The target was the phosphatase tensin-type domain of human cyclin-G-associated kinase.

Target sequence: SVANYAKGDLDISYITSRIAVMSFPAEGVESALKNNIEDVRLFLDSKHPGHYAVYNLSPRTYRPSRFHNRVSECGWAARRAPHLHTLYNICRNMHAWLRQDHKNVCVVHCMDGRAASAVAVCSFLCFCRLFSTAEAAVYMFSMKRCPPGIWPSHKRYIEYMCDMVAEE

Starting minibinder sequence: MKPFILTDSEKAELAQLYKDFFDADEVEVTQDDNGIATIVMRYYIKGSSGGDYVPVTFKLPADPISEWR

This is the structural model for those sequences.
């Protein structure tokens, strides 16, 4: 059952009830040290059948059919931070998915599920007006998963999202 | 955005919304004399020597919840 796949073998954390973060879902030998993509698929299919979308922030890819073609390749090549436009578009896409159905869940990953994932998720929490400061969002991410190890430039992107929506 | 005075019912509604969305163990909504509202979400975190409640505190954003009800 899905419970067997979720027990300690998967690196996935729910930052909120509708937003999860995981490490890269790998195959072959590499999956022995990370999430196995088939195990992740079985877990998500059981827990959120038909209701999850995956946001791949890493420079690596896999066949999107592994997650029923609900995979967004977010243009976050091997860089320390995305362009702000890219980040804004990710937030808009996540927001649209979550608004479409109350059961919908966003699953975000980069390689290790830390810095890049934190930037995207924390920016989204500000974008959708659930948090008013980057510091609170980052603290929440740390508590739910791990300290993300983000650079000051990453924090400024999150702050920009908070400030932009507050000026509305 | 000028905050307005929240009723006890509105505070309870906001507390429940944040509790549900963020899986918090407790949520408290308070408002000061200037109308500034604060959210405190508390998480019970078990450590090796026992547990404690850890707070996440922030000011209520303008119009935070129109899409999450």
């Amino acid at each position: 059952s899905v419970a067997n796949y979720a027990k300690g073998d998967l690196d996935i954390s729910y930052i909120t009830s509708r937003i999860a973060v995981m490490s890269f879902p790998a195959e072959g030998v590499e999956s022995a040290l990370k999430n196995n993509i088939e195990d992740v698929r079985l877990f998500l299919d059981s827990k959120h059948p038909g209701h999850y979308a995956v946001y791949n922030l890493s420079p690596r890819t896999y066949r999107p059919s592994r997650f029923h073609n609900r995979v967004s390749e977010c243009g976050w090549a091997a860089r320390r931070a995305p362009h702000l436009h890219t980040l804004y578009n990710i937030c808009r896409n996540m927001h649209a998915w979550l608004r479409q159905d109350h059961k919908n869940v966003c699953v975000v990953h980069c390689m290790d599920g830390r810095a890049a994932s934190a930037v995207a998720v924390c920016s989204f929490l500000c974008f959708c007006r659930l948090f008013s400061t980057a510091e609170a969002a980052v603290y929440m991410f740390s508590m739910k998963r791990c300290p993300p190890g983000i650079w000051p430039s990453h924090k400024r992107y999150i702050e920009y999202m908070c400030d932009m929506v507050a000026e509305e | 955005m000028k905050p307005f005075i929240l009723t006890d019912s509105e505070k309870a509604e906001l507390a429940q919304l944040y509790k549900d969305f963020f899986d918090a163990d407790e949520v408290e909504v308070t408002q000061d004399d200037n109308g500034i509202a604060t959210i405190v979400m508390r998480y019970y975190i078990k450590g090796s020597s026992g547990g404690d409640y850890v707070p996440v505190t922030f000011k209520l954003p303008a119009d935070p919840i129109s899409e999450w009800r």

All structures and binding outcomes were computational predictions, and none was measured.

## Round 1

Y43->F, V54->K and W68->Y together likely made the binder looser than the starting design, which served as the first baseline. On the binder's strands, Y43 had rested against target M140, M143 and K144, and V54 against target Y139. Binder loop residue W68 had contacted target H95, L98, F124, C128 and L130. The variant could not be placed reliably, and this round alone did not separate the three effects.

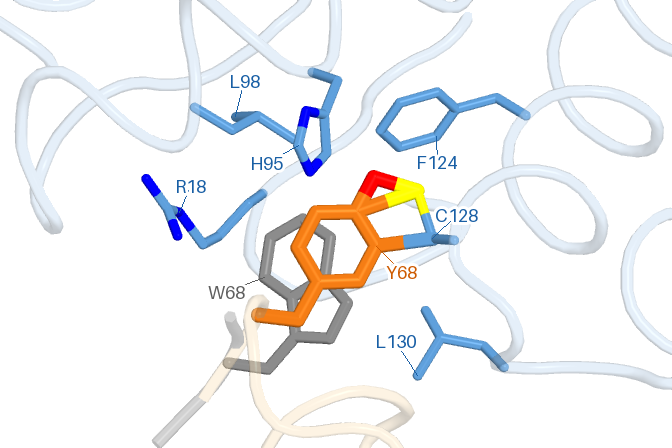
Binder mutation W68->Y, with the old side chain gray, the new one orange, and target R18, H95, L98, F124, C128 and L130 blue. Here and below, any dashes link polar atoms that lie close in one sampled model; the text goes by what most predictions agree on, which may be fewer bonds.

## Round 2

The predicted grip of the Y18->W, P61->E and E67->T variant loosened. Y18, in binder helix 1, had hydrogen-bonded to the target L130 backbone, P61 in strand 3 had met target R129, F131 and S132, and loop residue E67 had hydrogen-bonded to target H95. Any of these contacts might have suffered, but no dependable complex emerged.

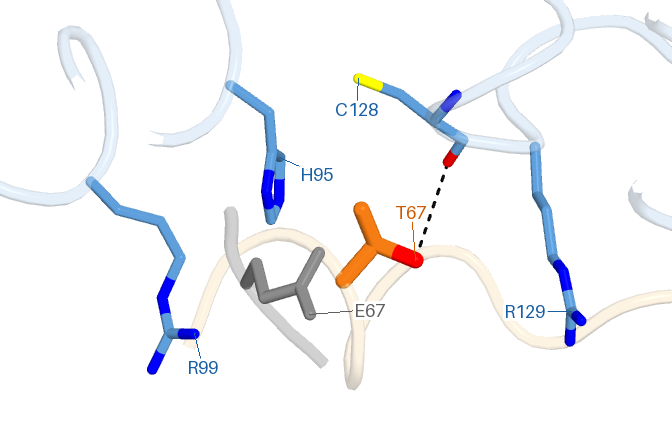
Binder mutation E67->T beside target H95, R99, C128 and R129.

## Round 3

With D23->K, the binder was expected to bind far less strongly. This loop aspartate had only grazed target K144. A lysine might repel that residue, although the variant's placement was too uncertain to confirm this.

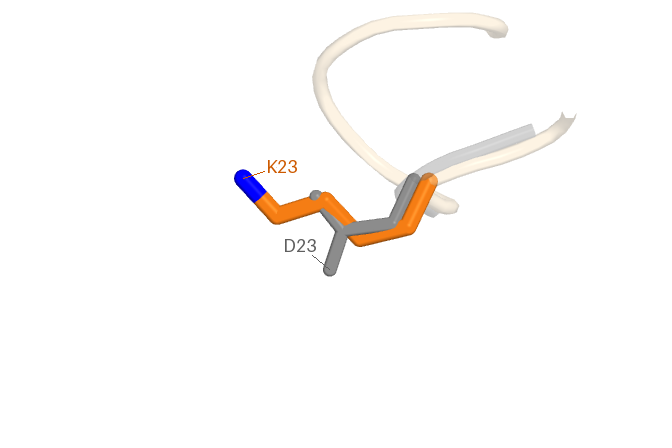
Binder mutation D23->K, with the old binder superimposed on the new pose.

## Round 4

E10->Q and F21->I, both in helix 1, were predicted to give a far looser binder. Binder E10 had lacked stable target contacts, whereas F21 had nestled against target T16, R18 and L130 and hydrogen-bonded through its backbone to S17. Loss of the aromatic ring was a plausible cause, but neither mutation was tested alone, and the bound geometry was unresolved.

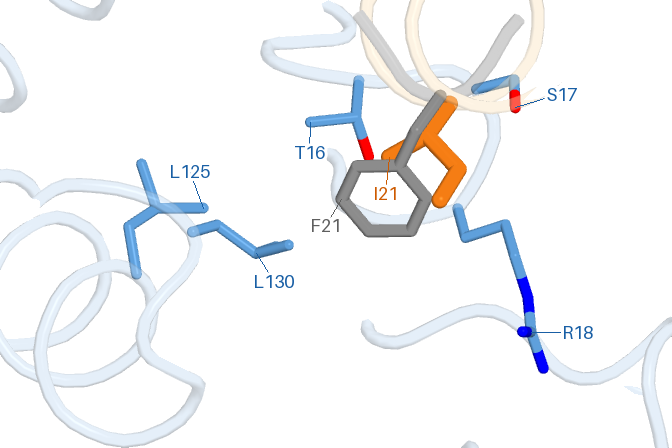
Binder mutation F21->I with target T16, S17, R18, L125 and L130.

## Round 5

The modelled grip of the V54->Y and P64->F variant neither tightened nor loosened appreciably. Binder Y54 hydrogen-bonded to target Y139 and reached M143, while loop residue F64 lay against target R129, S132 and A166, exceeding the proline's marginal contact. Losses elsewhere, including binder Y43 against target M140, may have offset these gains. The baseline was unchanged.

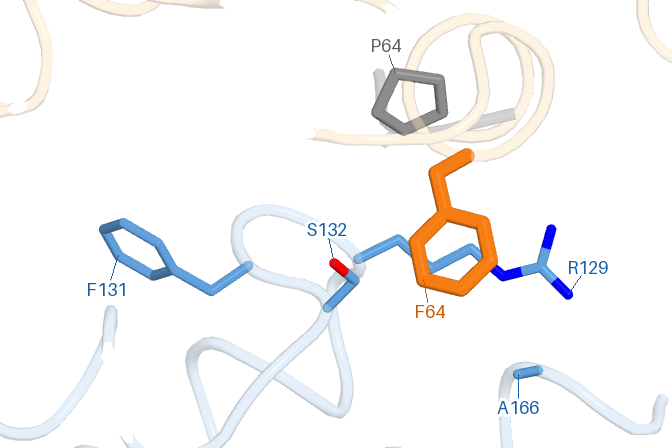
Binder mutation P64->F with target R129, F131, S132 and A166.

## Round 6

With D23->V, the binder was expected to bind about as strongly as before. The valine met target S17, and binder L60 gained contacts while P61 lost some. Simply removing the negative charge thus appeared insufficient, and the mutation was not retained.

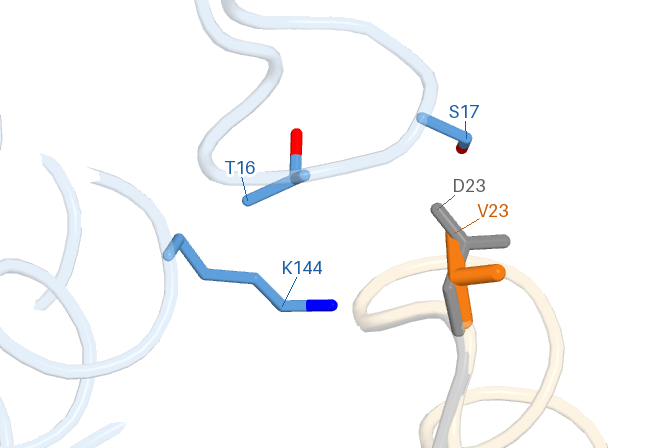
Binder mutation D23->V near target T16, S17 and K144.

## Round 7

W68->Y alone gave a looser binder in the prediction. Besides its broad packing, the tryptophan had hydrogen-bonded to the target C128 backbone. The smaller tyrosine ring probably could not reproduce both roles, though no reliable arrangement was obtained.

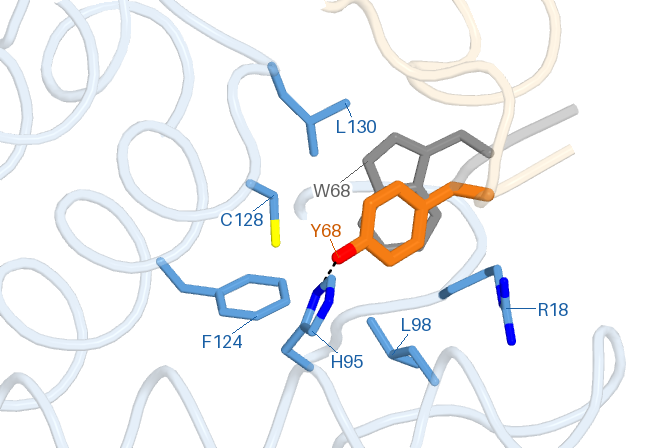
Binder mutation W68->Y among target R18, H95, L98, F124, C128 and L130.

## Round 8

The computed grip of the Y43->F variant loosened, and its position on the target became uncertain. Only a hydroxyl was removed from strand 2. Because the tyrosine had contacted target M140, M143 and K144 without an interfacial hydrogen bond, the contacts did not explain the loss.

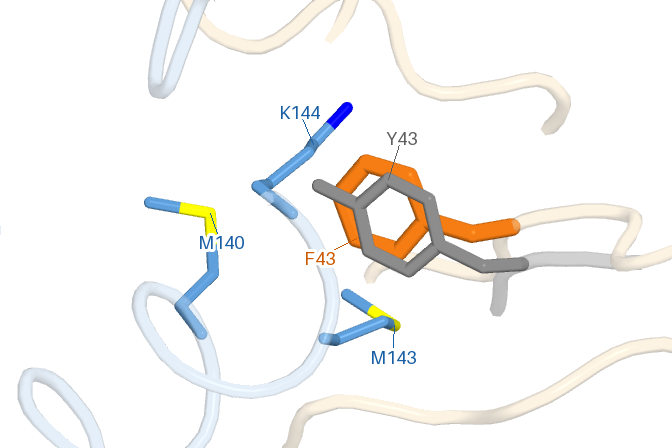
Binder mutation Y43->F beside target M140, M143 and K144.

## Round 9

With D23->M, P55->E and D63->R, the binder was predicted to bind far more strongly, and it became the baseline. The long, nonpolar M23 spread over target Y14, T16 and S17. Loop residue R63, replacing an aspartate without lasting contact, lay along target R129 and hydrogen-bonded to its backbone despite their like charges. E55 in strand 3 only brushed target Y139, as the proline had, and binder P61 lost its packing. The contacts suggested roles for M23 and R63, but the gain could not be apportioned.

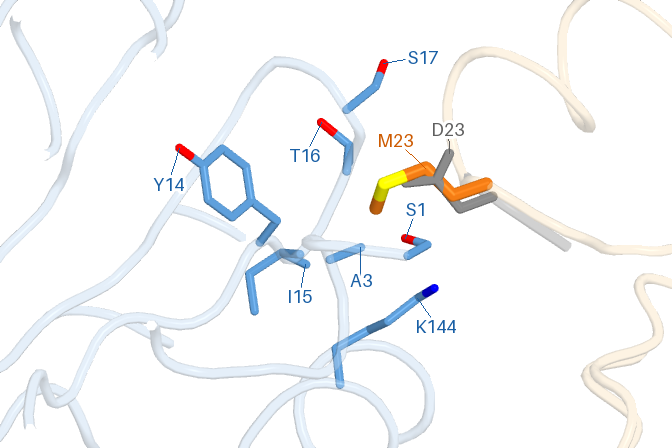
Binder mutation D23->M with target residues including Y14, T16, S17 and K144.

## Round 10

R63->E likely made the binder looser than the new baseline. The glutamate formed a salt bridge with target R129, but the arginine's packing and backbone hydrogen bond disappeared. Those interactions apparently mattered more than complementary charge, and R63 was kept.

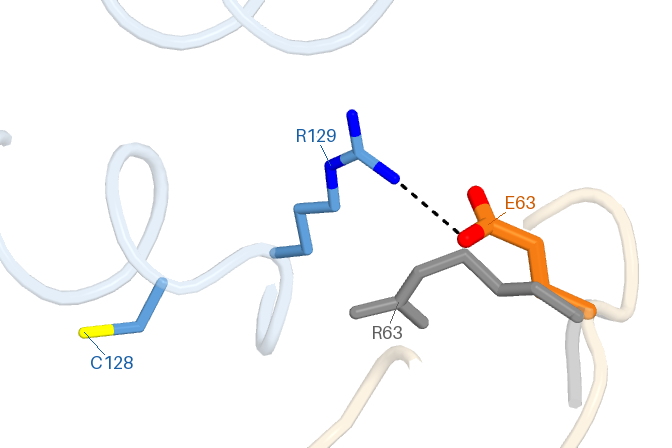
Binder mutation R63->E beside target C128 and R129.

## Round 11

The predicted grip of the V54->R and K59->R variant tightened slightly, and both strand 3 mutations were carried forward. Binder position 54 touched target M143 before and after, and position 59 kept its backbone hydrogen bond to target S132. The contacts left this small gain unexplained.

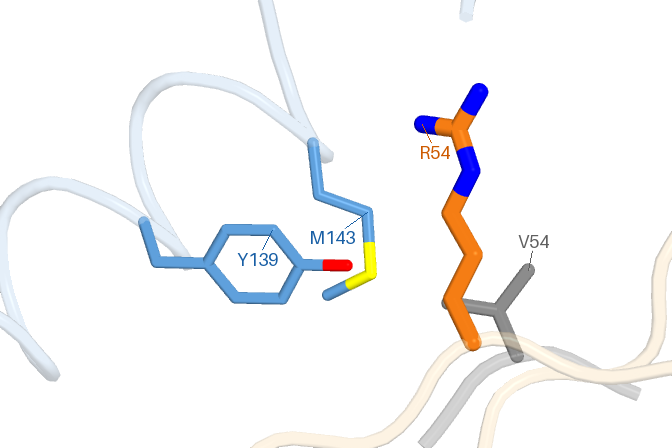
Binder mutation V54->R near target Y139 and M143.

## Round 12

With Y18->V, the binder was expected to bind far less strongly. The tyrosine had both leaned on target L130 and hydrogen-bonded to its backbone, whereas valine, shorter and without a hydroxyl, made no persistent contact. Binder F58 also lost target F131 and A136, and R59 lost its bond to target S132, suggesting that Y18 helped seat the wider interface.

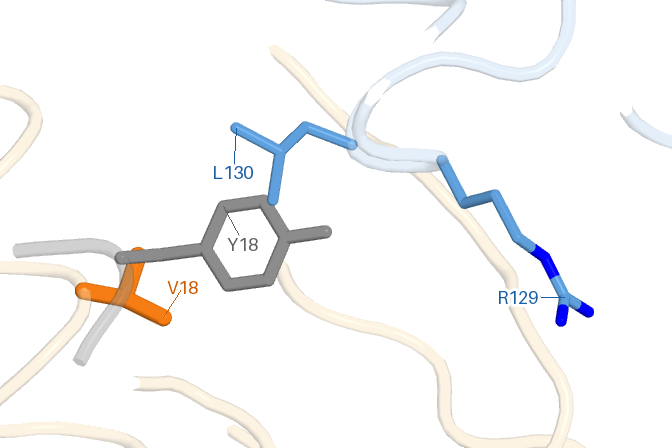
Binder mutation Y18->V with target R129 and L130.

## Round 13

F22->M and M41->W were computed to give a far looser binder with no well-defined placement. Binder F22, in helix 1, had sat among target T16, L125, L130, F131 and M140, while M41 in strand 2 had skimmed the last two. Removing a ring from this largely hydrophobic patch, crowding its edge with tryptophan, or both could have been responsible.

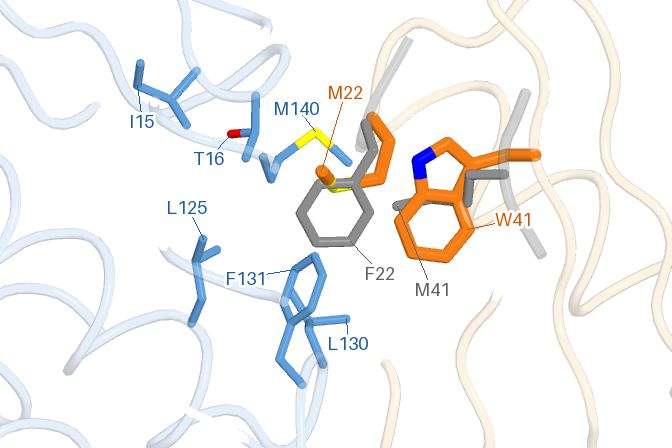
Binder mutations F22->M and M41->W with target I15, T16, L125, L130, F131 and M140.

## Round 14

The modelled grip of the F58->V variant tightened, and the mutation was retained. The smaller strand 3 residue gave up target A136 but still met F131. Binder M41 now settled against target F131 and M140, and binder L60 against target L130, so reduced bulk may have let neighbouring residues fit more closely.

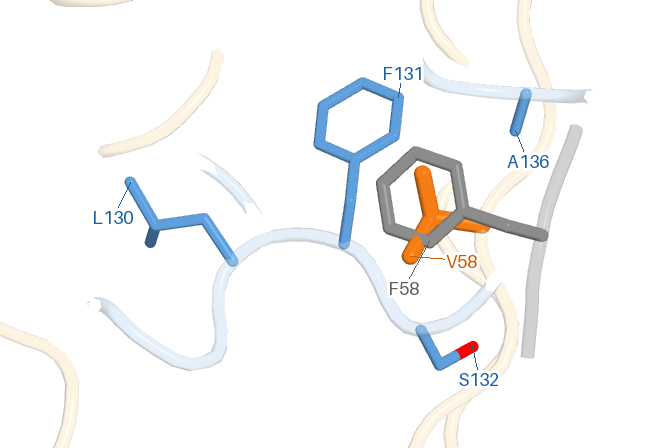
Binder mutation F58->V with target L130, F131, S132 and A136.

## Final design and target preferences

The best design carried D23->M, V54->R, P55->E, F58->V, K59->R and D63->R, and was predicted to bind far more strongly than the start.

Final sequence: MKPFILTDSEKAELAQLYKDFFMADEVEVTQDDNGIATIVMRYYIKGSSGGDYREVTVRLPARPISEWR

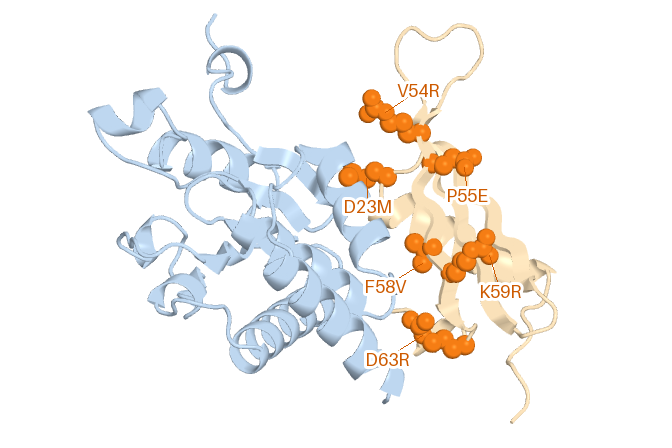
The final complex, with the target pale blue, the binder pale orange, and side chains differing from the start as orange spheres.

The predictions favored covering the target's hydrophobic L125, L130, F131 and M140 patch and its rim with binder aromatics Y18, F21, F22 and Y43, supported by nonpolar M41, V56 and L60 and a compact valine at 58. Around this core, the preferred binder had a long, uncharged side chain at 23 reaching target Y14, T16 and S17, and an arginine at 63 bonding to the target R129 backbone.

They disfavored lysine at binder position 23, valine at 18, phenylalanine at 43, and glutamate in place of R63, despite its salt bridge. Replacements of F21 and F22 fared very poorly, although each came with another mutation. Tryptophan was preferred over tyrosine at 68 in the starting design, but W68 was not among the final interface contacts.